Engineer: A loop phenylalanine, close to a helix bearing two lysines, marks this site on a bacterial glyoxalase/bleomycin resistance protein. The binder is a nanobody, and numbering runs sequentially along each chain, without an antibody scheme.

The target is: MENKWDGLITFFGTKDLEVTHKFYNKLLGLPLYKDQGECRIYSVPGGGKIGFCTHLSVVIGDKSPIITLLAKDVDNIYARIVESGFSIPKLPEENKKFNIYHFFVNDPNGYTVEIQKFLD

The starting nanobody is: EVKLVESGGGLVQPGGSLRLSCAASGFTFRILLMAWYRQTPGKQRDLVADIFINTVPDYGDSVKGRFTISRDNTKNTVYLQMNSLKPEDTAVYYCTAIYFGGGSFTAADRSWGQGTQVTVSS

Computed backbone of the complex, before any changes:
């Protein structure tokens, strides 16, 4: 019996679909998968999708949610974001506890976005 | 918070030009987006042009090739150069900015200007 699921979408609330689109599509390069008016859904080319809807509340806890995008060249993505003029608080760094190389950035909604690769 | 002050609106003949300015004032913030919207009576505000950080600007279809948005980050000011003006460009033009607040890096806030009237008539 093989996997019967056809995909995954995680939905988040947003107050502003246009600035969210600028961040995820224009800055991060995620293709727009569907525009449903109140929602926009973006593909992550390695798999999965993330959506943002105006009818959902923006809910941010102490350390969650974290939107993690996996990439082979973390430094290149960091450089692109910095060259575009977007502020990133800390340089990419290794975290040996989890064997990852990563950095964090906040999106316009306040969600923590992690750009990461596994080192193992 | 950030206050936006617009200037440069007025009455102009068809084919003419105007340059709108919008200056953000307040404590130093990191502005993500500055944009111009326009509104005619009975309609919603329509995007005219926006500039997101240092990326290539976006324009509404009806103004492409005629309007140019630019941004001076040292003055936190956005400009809209409006050339080849047409009567259908008549509207109240609103400046808006999306920015992260000073010192704190959480969710971005939005401010709007009060609007400036542009009238294109013969």
């Amino acid at each position: 019996m093989e996997n019967k699921w056809d995909g995954l979408i995680t939905f988040f609330g947003t107050k502003d679909l246009e600035v969210t689109h600028k961040f995820y599509n224009k800055l991060l390069g995620l293709p727009l998968y569907k525009d449903q008016g109140e929602c926009r859904i973006y593909s992550v080319p390695g798999g999965g999708k993330i959506g943002f809807c105006t009818h959902l509340s923006v809910v941010i806890g102490d350390k969650s949610p974290i939107i993690t995008l996996l990439a082979k060249d973390v430094d290149n993505i960091y450089a692109r974001i910095v060259e575009s003029g977007f502020s990133i608080p800390k340089l990419p760094e290794e975290n040996k506890k989890f064997n990852i190389y990563h950095f964090f950035v906040n999106d316009p909604n306040g969600y923590t976005v992690e750009i990461q690769k596994f080192l193992d | 918070e950030v206050k936006l002050v617009e200037s440069g609106g007025g009455l102009v003949q068809p084919g003419g030009s105007l340059r709108l300015s919008c200056a953000a004032s307040g404590f130093t913030f990191r502005i993500l987006l500055m944009a111009w919207y326009r509104q005619t009576p009975g309609k919603q505000r329509d995007l005219v042009a926006d500039i997101f950080i240092n990326t290539v600007p976006d324009y509404g279809d009806s103004v492409k090739g005629r309007f140019t948005i630019s941004r001076d980050n040292t003055k936190n000011t956005v400009y809209l150069q409006m050339n080849s003006l047409k009567p259908e460009d008549t509207a109240v033009y609103y400046c808006t900015a999306i920015y992260f607040g000073g010192g704190s890096f959480t969710a971005a806030d939005r401010s709007w200007g009060q609007g400036t009237q542009v009238t294109v008539s013969s």

Analyst: Every structure and outcome here is computed, and none is measured in an experiment. At the start, the binder's CDR2 loop meets target Lys22, Lys26 and Ser84, CDR1 and CDR3 both touch target Phe86, and CDR3 also reaches target Val19 and Pro108. Each step makes replacements in the parent, the best nanobody so far.

Engineer: What comes of aspartate 58 to tyrosine with phenylalanine 105 to leucine?

Analyst: Predicted affinity falls sharply. In the parent, Asp58 of CDR2 forms salt bridges with target Lys22 and Lys26, while Phe105 of CDR3 rests on target Pro89 and Asn106. Losing the negative charge is a plausible cost, but the variant has no reliable pose and the two effects cannot be separated.

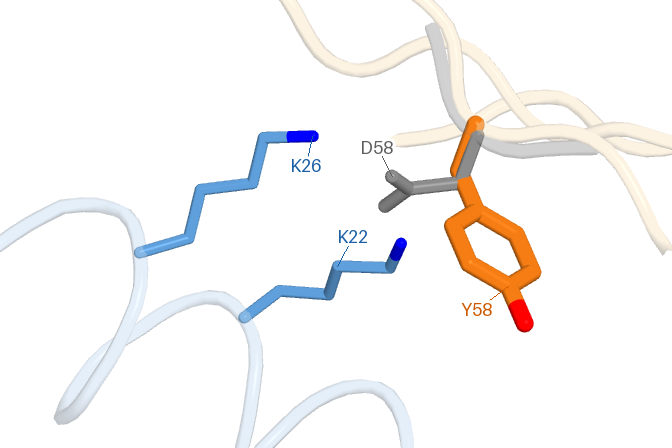
Aspartate 58 to tyrosine is overlaid on the parent's pose, with the old side chain gray, the new one orange, and target Lys22 and Lys26 blue. These views use one predicted model apiece and draw its polar contacts as dashes; the text counts only contacts that most of the models share.

Engineer: And isoleucine 98 to leucine, in CDR3?

Analyst: Predicted affinity falls. Binder Ile98 sits against target Val19, and the variant's placement is uncertain. The two side chains are equally large and both nonpolar, so the position of the branch probably matters.

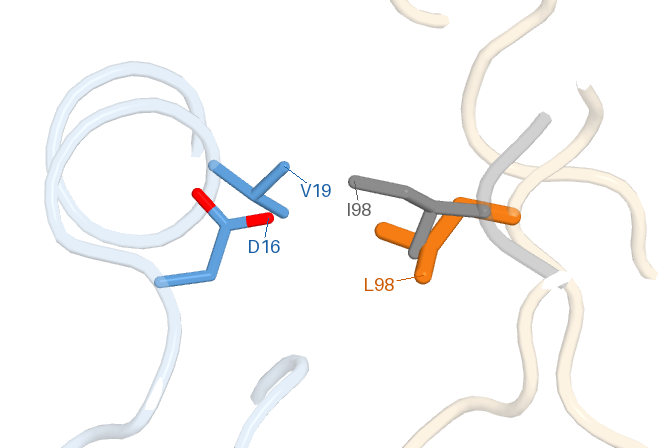
Isoleucine 98 to leucine is shown with target Asp16 and Val19.

Engineer: How about leucine 32 to tryptophan, phenylalanine 52 to glutamine and aspartate 58 to tryptophan?

Analyst: There is a large fall in predicted affinity. Binder Leu32 normally touches target Phe86 and Pro108, and binder Phe52 covers target Val19, Lys22 and Phe23. With no trustworthy pose, crowding, lost aromatic packing and lost salt bridges all remain possible causes.

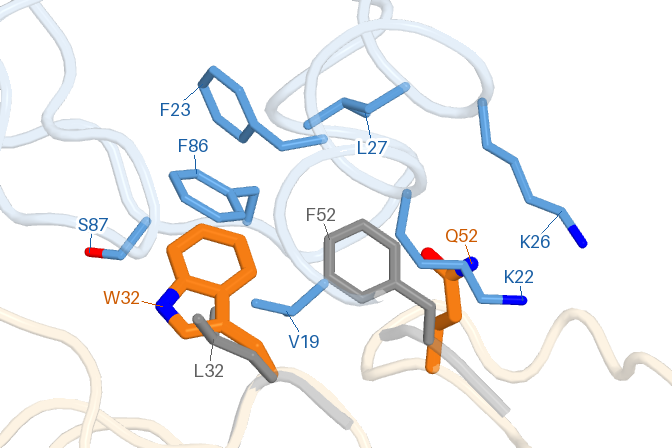
Phenylalanine 52 to glutamine and leucine 32 to tryptophan are overlaid on the parent's pose near target Val19, Phe23 and Phe86.

Engineer: What if isoleucine 98 to leucine comes with alanine 108 to valine?

Analyst: Predicted affinity falls steeply. Ala108, in the binder's CDR3, touches target Pro108 and shares a backbone hydrogen bond with it. The fall exceeds that for Leu98 alone, suggesting valine adds a cost in this setting, though no dependable structure shows how.

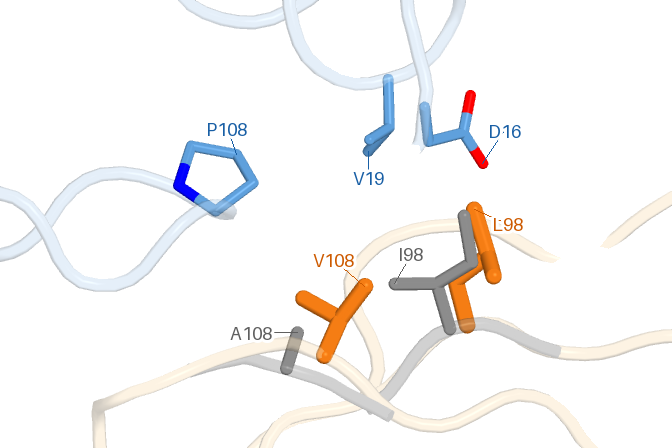
Alanine 108 to valine and isoleucine 98 to leucine appear with target Asp16, Val19 and Pro108.

Engineer: What does valine 56 to glutamate do in CDR2?

Analyst: Predicted affinity rises, and this becomes the parent. Both residues hydrogen bond to target Lys26 through their backbone, while binder Arg30 loses its bond to target Gly85. An acid may suit the nearby lysine, but no new salt bridge appears to explain the gain.

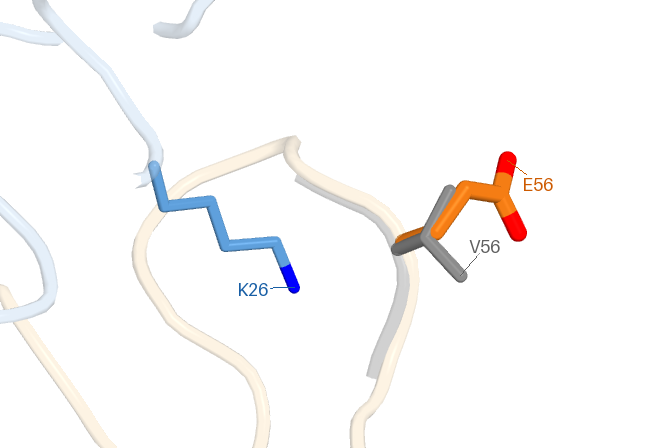
Valine 56 to glutamate is shown beside target Lys26.

Engineer: In the same loop, what about isoleucine 53 to phenylalanine with threonine 55 to isoleucine?

Analyst: For that pair, predicted affinity falls. Binder position 53 trades target Leu27 for Gly85, and position 55 picks up Leu27. Meanwhile binder Asn54 loses packing and a hydrogen bond with target Ser84, and binder Glu56 loses its bond to target Lys26. The added bulk may displace the loop.

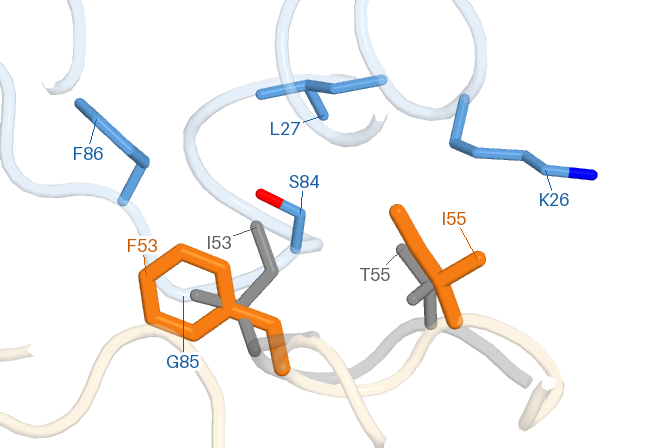
Isoleucine 53 to phenylalanine and threonine 55 to isoleucine appear with target Lys26, Leu27, Ser84 and Phe86.

Engineer: How does phenylalanine 100 to tryptophan fare?

Analyst: Predicted affinity rises, so Trp100 joins Glu56 in the parent. Either ring at this CDR3 position lies against target Phe86 and Pro108. The larger indole presumably covers that nonpolar patch more fully, even though binder Ala108 stops packing against the proline.

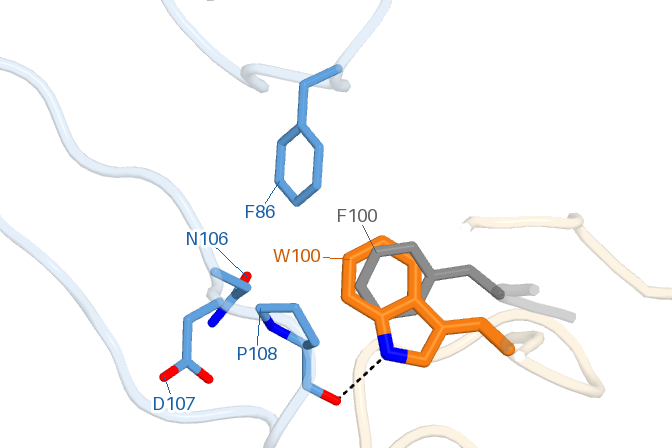
Phenylalanine 100 to tryptophan is drawn with target Phe86 and Pro108.

Engineer: And isoleucine 53 to proline?

Analyst: Predicted affinity falls a long way. Proline keeps contact with target Ser84 but loses Phe86. Next door, binder Phe52 leaves target Val19 and Phe23, and binder Asn54 loses its backbone pairing with target Ser84. Proline's restricted backbone probably distorts this part of CDR2.

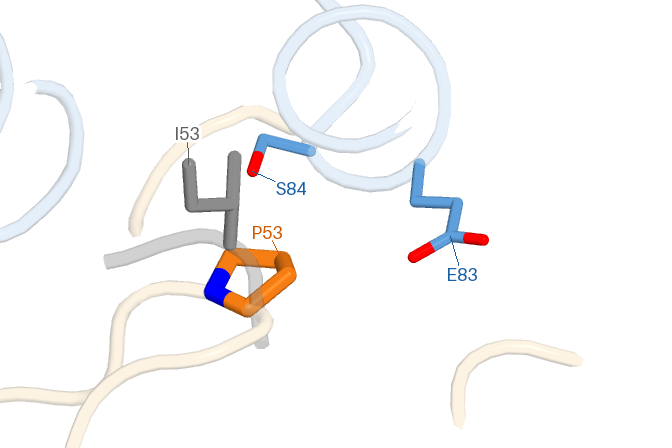
Isoleucine 53 to proline appears near target Glu83 and Ser84, with the parent overlaid on the variant's pose.

Engineer: What follows from tryptophan 100 to serine, phenylalanine 105 to histidine and aspartate 109 to glutamate?

Analyst: A steep fall in predicted affinity. In this parent, Phe105 touches target Ser87 and Asn106, while binder Asp109 has no steady partner. Serine seems too small to stand in for the indole, but the pose is unresolved and all three replacements could contribute.

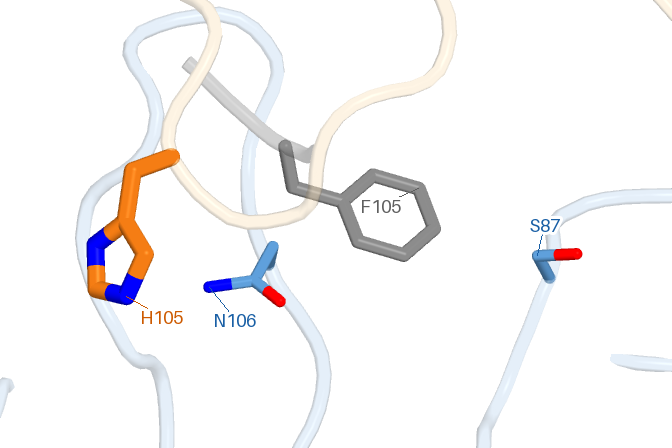
Phenylalanine 105 to histidine is overlaid on the parent's pose beside target Ser87 and Asn106.

Engineer: What about arginine 30 to glycine, aspartate 50 to serine and proline 57 to isoleucine?

Analyst: Predicted affinity falls heavily. The parent's Arg30 hydrogen bonds to target Ser87, its Asp50 forms a salt bridge with target Lys22, and its Pro57 grazes target Lys26. Lost charge pairing or looser loops could be responsible, though the variant cannot be placed reliably.

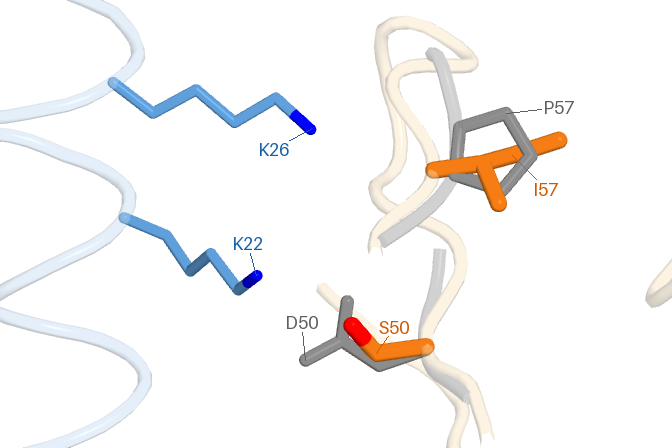
Aspartate 50 to serine and proline 57 to isoleucine are overlaid on the parent's pose by target Lys22 and Lys26.

Engineer: What happens with alanine 107 to glycine, in CDR3?

Analyst: Predicted affinity falls sharply. Alanine rests against target Asn109, whereas glycine only brushes it and its neighbours. Binder Phe52 also loses target Leu27, although binder Asn54 gains a hydrogen bond to target Glu83. Removing the methyl group may cost both packing and loop stiffness.

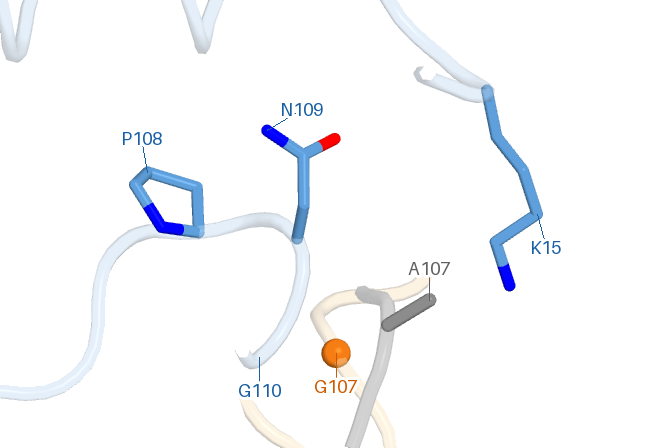
Alanine 107 to glycine is shown with target Pro108, Asn109 and Gly110.

Engineer: And leucine 33 to glutamine, threonine 55 to glutamine and tryptophan 100 to isoleucine?

Analyst: The fall in predicted affinity is large. The original residues lie against target Lys22, Lys26 and the Phe86 patch, respectively. Lysine's hydrocarbon stem offers a packing surface that glutamine may suit poorly, and the indole is gone too. No credible pose distinguishes these explanations.

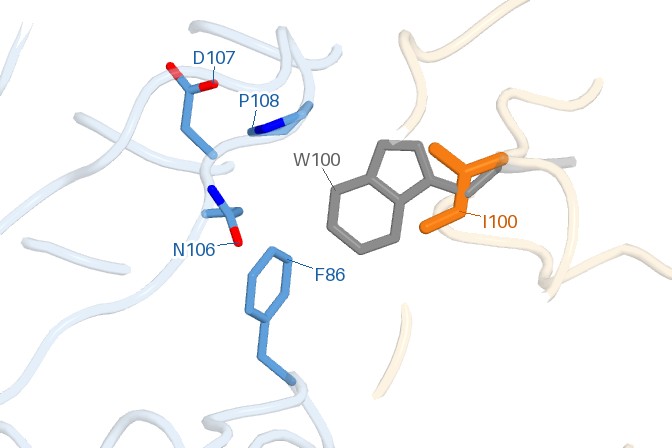
Tryptophan 100 to isoleucine is overlaid on the parent's pose near target Phe86 and Pro108.

Engineer: How do phenylalanine 52 to tyrosine, proline 57 to leucine and arginine 110 to leucine fare?

Analyst: Together they make predicted affinity fall steeply. Binder Arg110 forms a salt bridge with target Asp16 that leucine cannot make, and tyrosine would bring a hydroxyl into largely nonpolar surroundings. These are only candidate causes, since the variant's pose is uncertain.

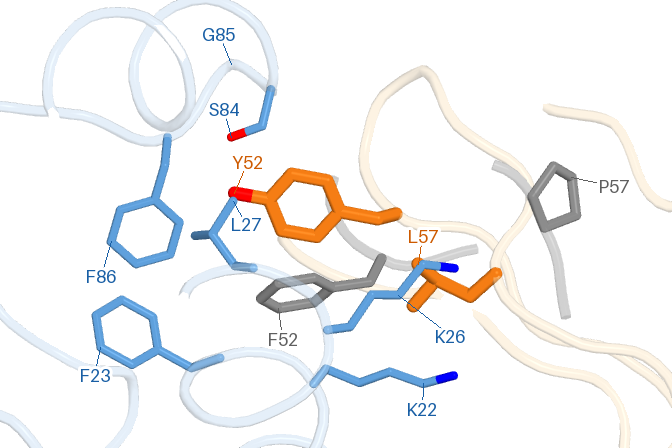
Phenylalanine 52 to tyrosine and proline 57 to leucine are overlaid on the parent's pose near target Lys22, Lys26 and Phe86.

Engineer: What about phenylalanine 52 to aspartate alone?

Analyst: Predicted affinity falls far below the parent's. Binder Phe52 contacts target Val19, Lys22, Phe23, Leu27 and Phe86. No reliable pose emerges, but a short, charged side chain probably suits this mostly hydrophobic surface badly, even with a lysine close by.

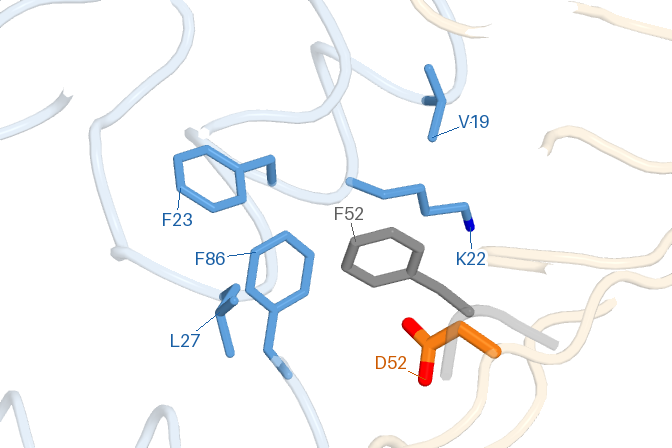
Phenylalanine 52 to aspartate is overlaid on the parent's pose among target Val19, Lys22, Phe23, Leu27 and Phe86.

Engineer: And tryptophan 100 to arginine?

Analyst: Again predicted affinity falls sharply, leaving the placement unclear. Arginine is long, but it is charged and lacks the broad ring that meets target Phe86 and Pro108. A preference for aromatics would also fit the steps containing serine and isoleucine here.

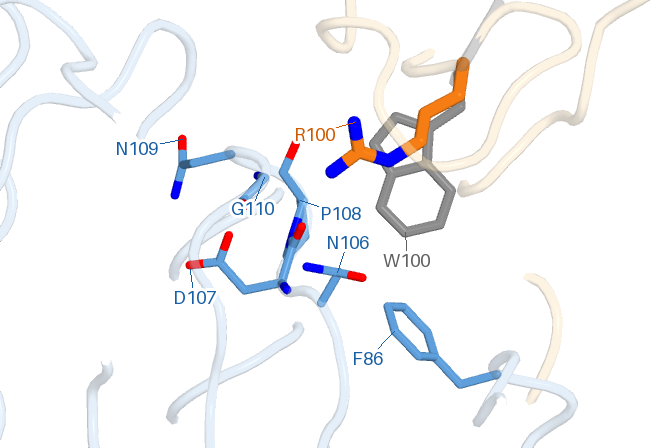
Tryptophan 100 to arginine is overlaid on the parent's pose beside target Phe86 and Pro108.

Engineer: What comes of isoleucine 53 to leucine with alanine 108 to valine?

Analyst: Predicted affinity rises, and both carry forward. Binder Leu53 keeps target Phe86 and swaps Ser84 for Gly85. Binder Val108 keeps the backbone bond to target Pro108 and adds packing there. That may offset binder Leu32 losing this proline and binder Phe52 losing target Val19 and Phe23. Neither replacement earns sole credit, and valine's earlier showing with Leu98 suggests context matters.

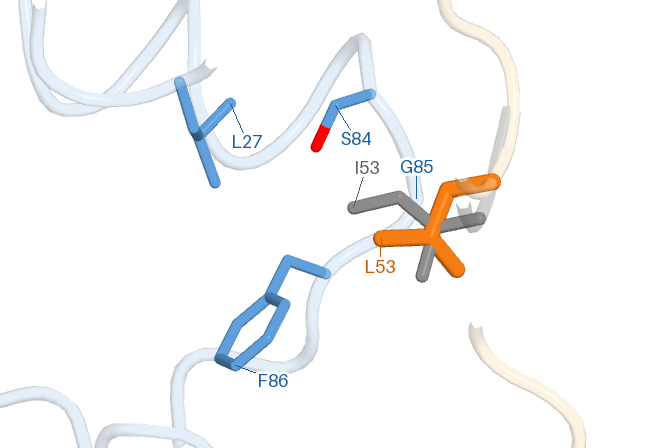
Isoleucine 53 to leucine is drawn with target Leu27, Ser84, Gly85 and Phe86.

Engineer: How about phenylalanine 29 to serine, glutamate 56 to proline and isoleucine 98 to valine?

Analyst: With these, predicted affinity rises, and all three enter the parent. Binder position 29 has no steady contact either way, Pro56 keeps the backbone bond to target Lys26, and Val98 stays on target Val19, now joined by binder Leu33. Proline may steady CDR2, and valine preserves isoleucine's branching near the backbone, but neither effect is isolated.

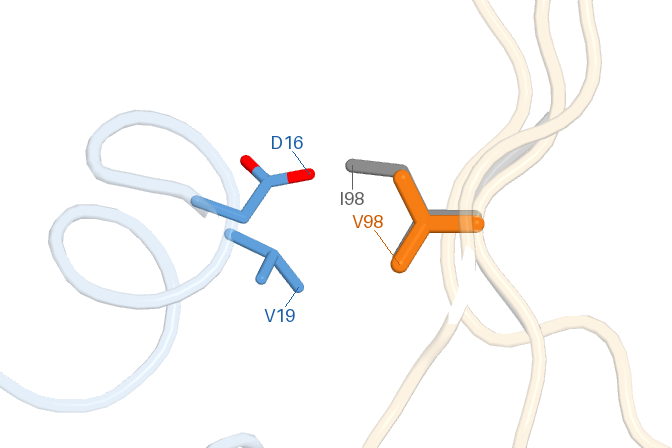
Isoleucine 98 to valine is shown with target Asp16 and Val19.

Engineer: And threonine 55 to tryptophan, tryptophan 100 to phenylalanine and phenylalanine 105 to valine?

Analyst: Predicted affinity falls greatly. Binder Trp55 reaches target Leu27 and Ser84 but gives up threonine's hydrogen bond to Lys26. Binder Phe100 holds no steady contact, and position 105 has none before or after. Binder Leu33 also loses target Val19 and Lys22, and binder Phe52 loses Leu27, suggesting a wider shift in fit.

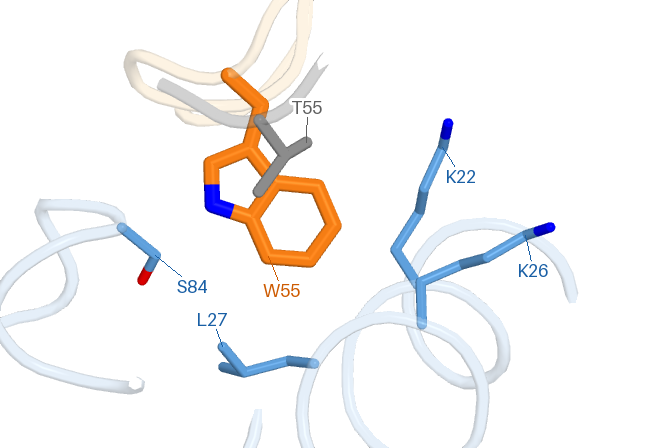
Threonine 55 to tryptophan appears with target Lys22, Lys26, Leu27 and Ser84.

Engineer: Which design is best overall?

Analyst: The one carrying Ser29, Leu53, Pro56, Val98, Trp100 and Val108. Its predicted affinity is far above the starting design's, and its interface is modelled with confidence.

Its sequence is: EVKLVESGGGLVQPGGSLRLSCAASGFTSRILLMAWYRQTPGKQRDLVADIFLNTPPDYGDSVKGRFTISRDNTKNTVYLQMNSLKPEDTAVYYCTAVYWGGGSFTAVDRSWGQGTQVTVSS

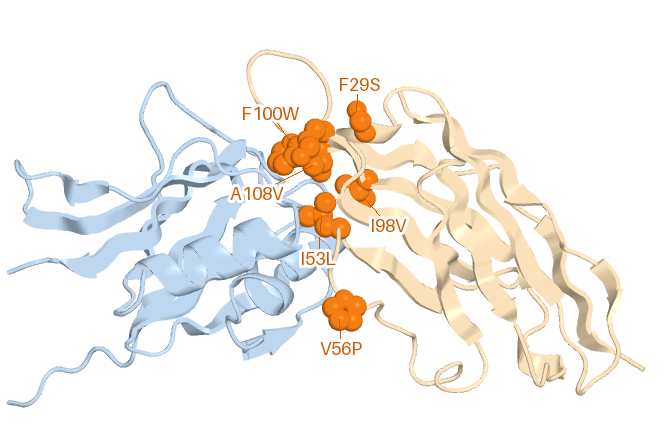
The whole final complex shows the target in pale blue, the binder in pale orange, and side chains that differ from the start as orange spheres.

Engineer: So what does this target want from a binder?

Analyst: The predictions favor two aromatic anchors on the binder: Phe52 against target Lys22, Leu27 and Phe86, and Trp100 against target Phe86 and Pro108. Around them, binder Asp50 and Asp58 pair with the target's lysines and binder Arg110 with target Asp16, though these charges are only ever replaced alongside other residues.

They also favor modest nonpolar side chains at binder positions 33, 53 and 108, valine or isoleucine at 98, and alanine over glycine at 107. CDR2 fares best when Asn54 keeps its hydrogen bonds to target Ser84, and Thr55 and the backbone at 56 keep theirs to target Lys26. The predictions argue against aspartate at 52, arginine at 100, proline at 53 and leucine at 98, and, less certainly, against extra bulk at 53 and 55 or giving up the salt bridges.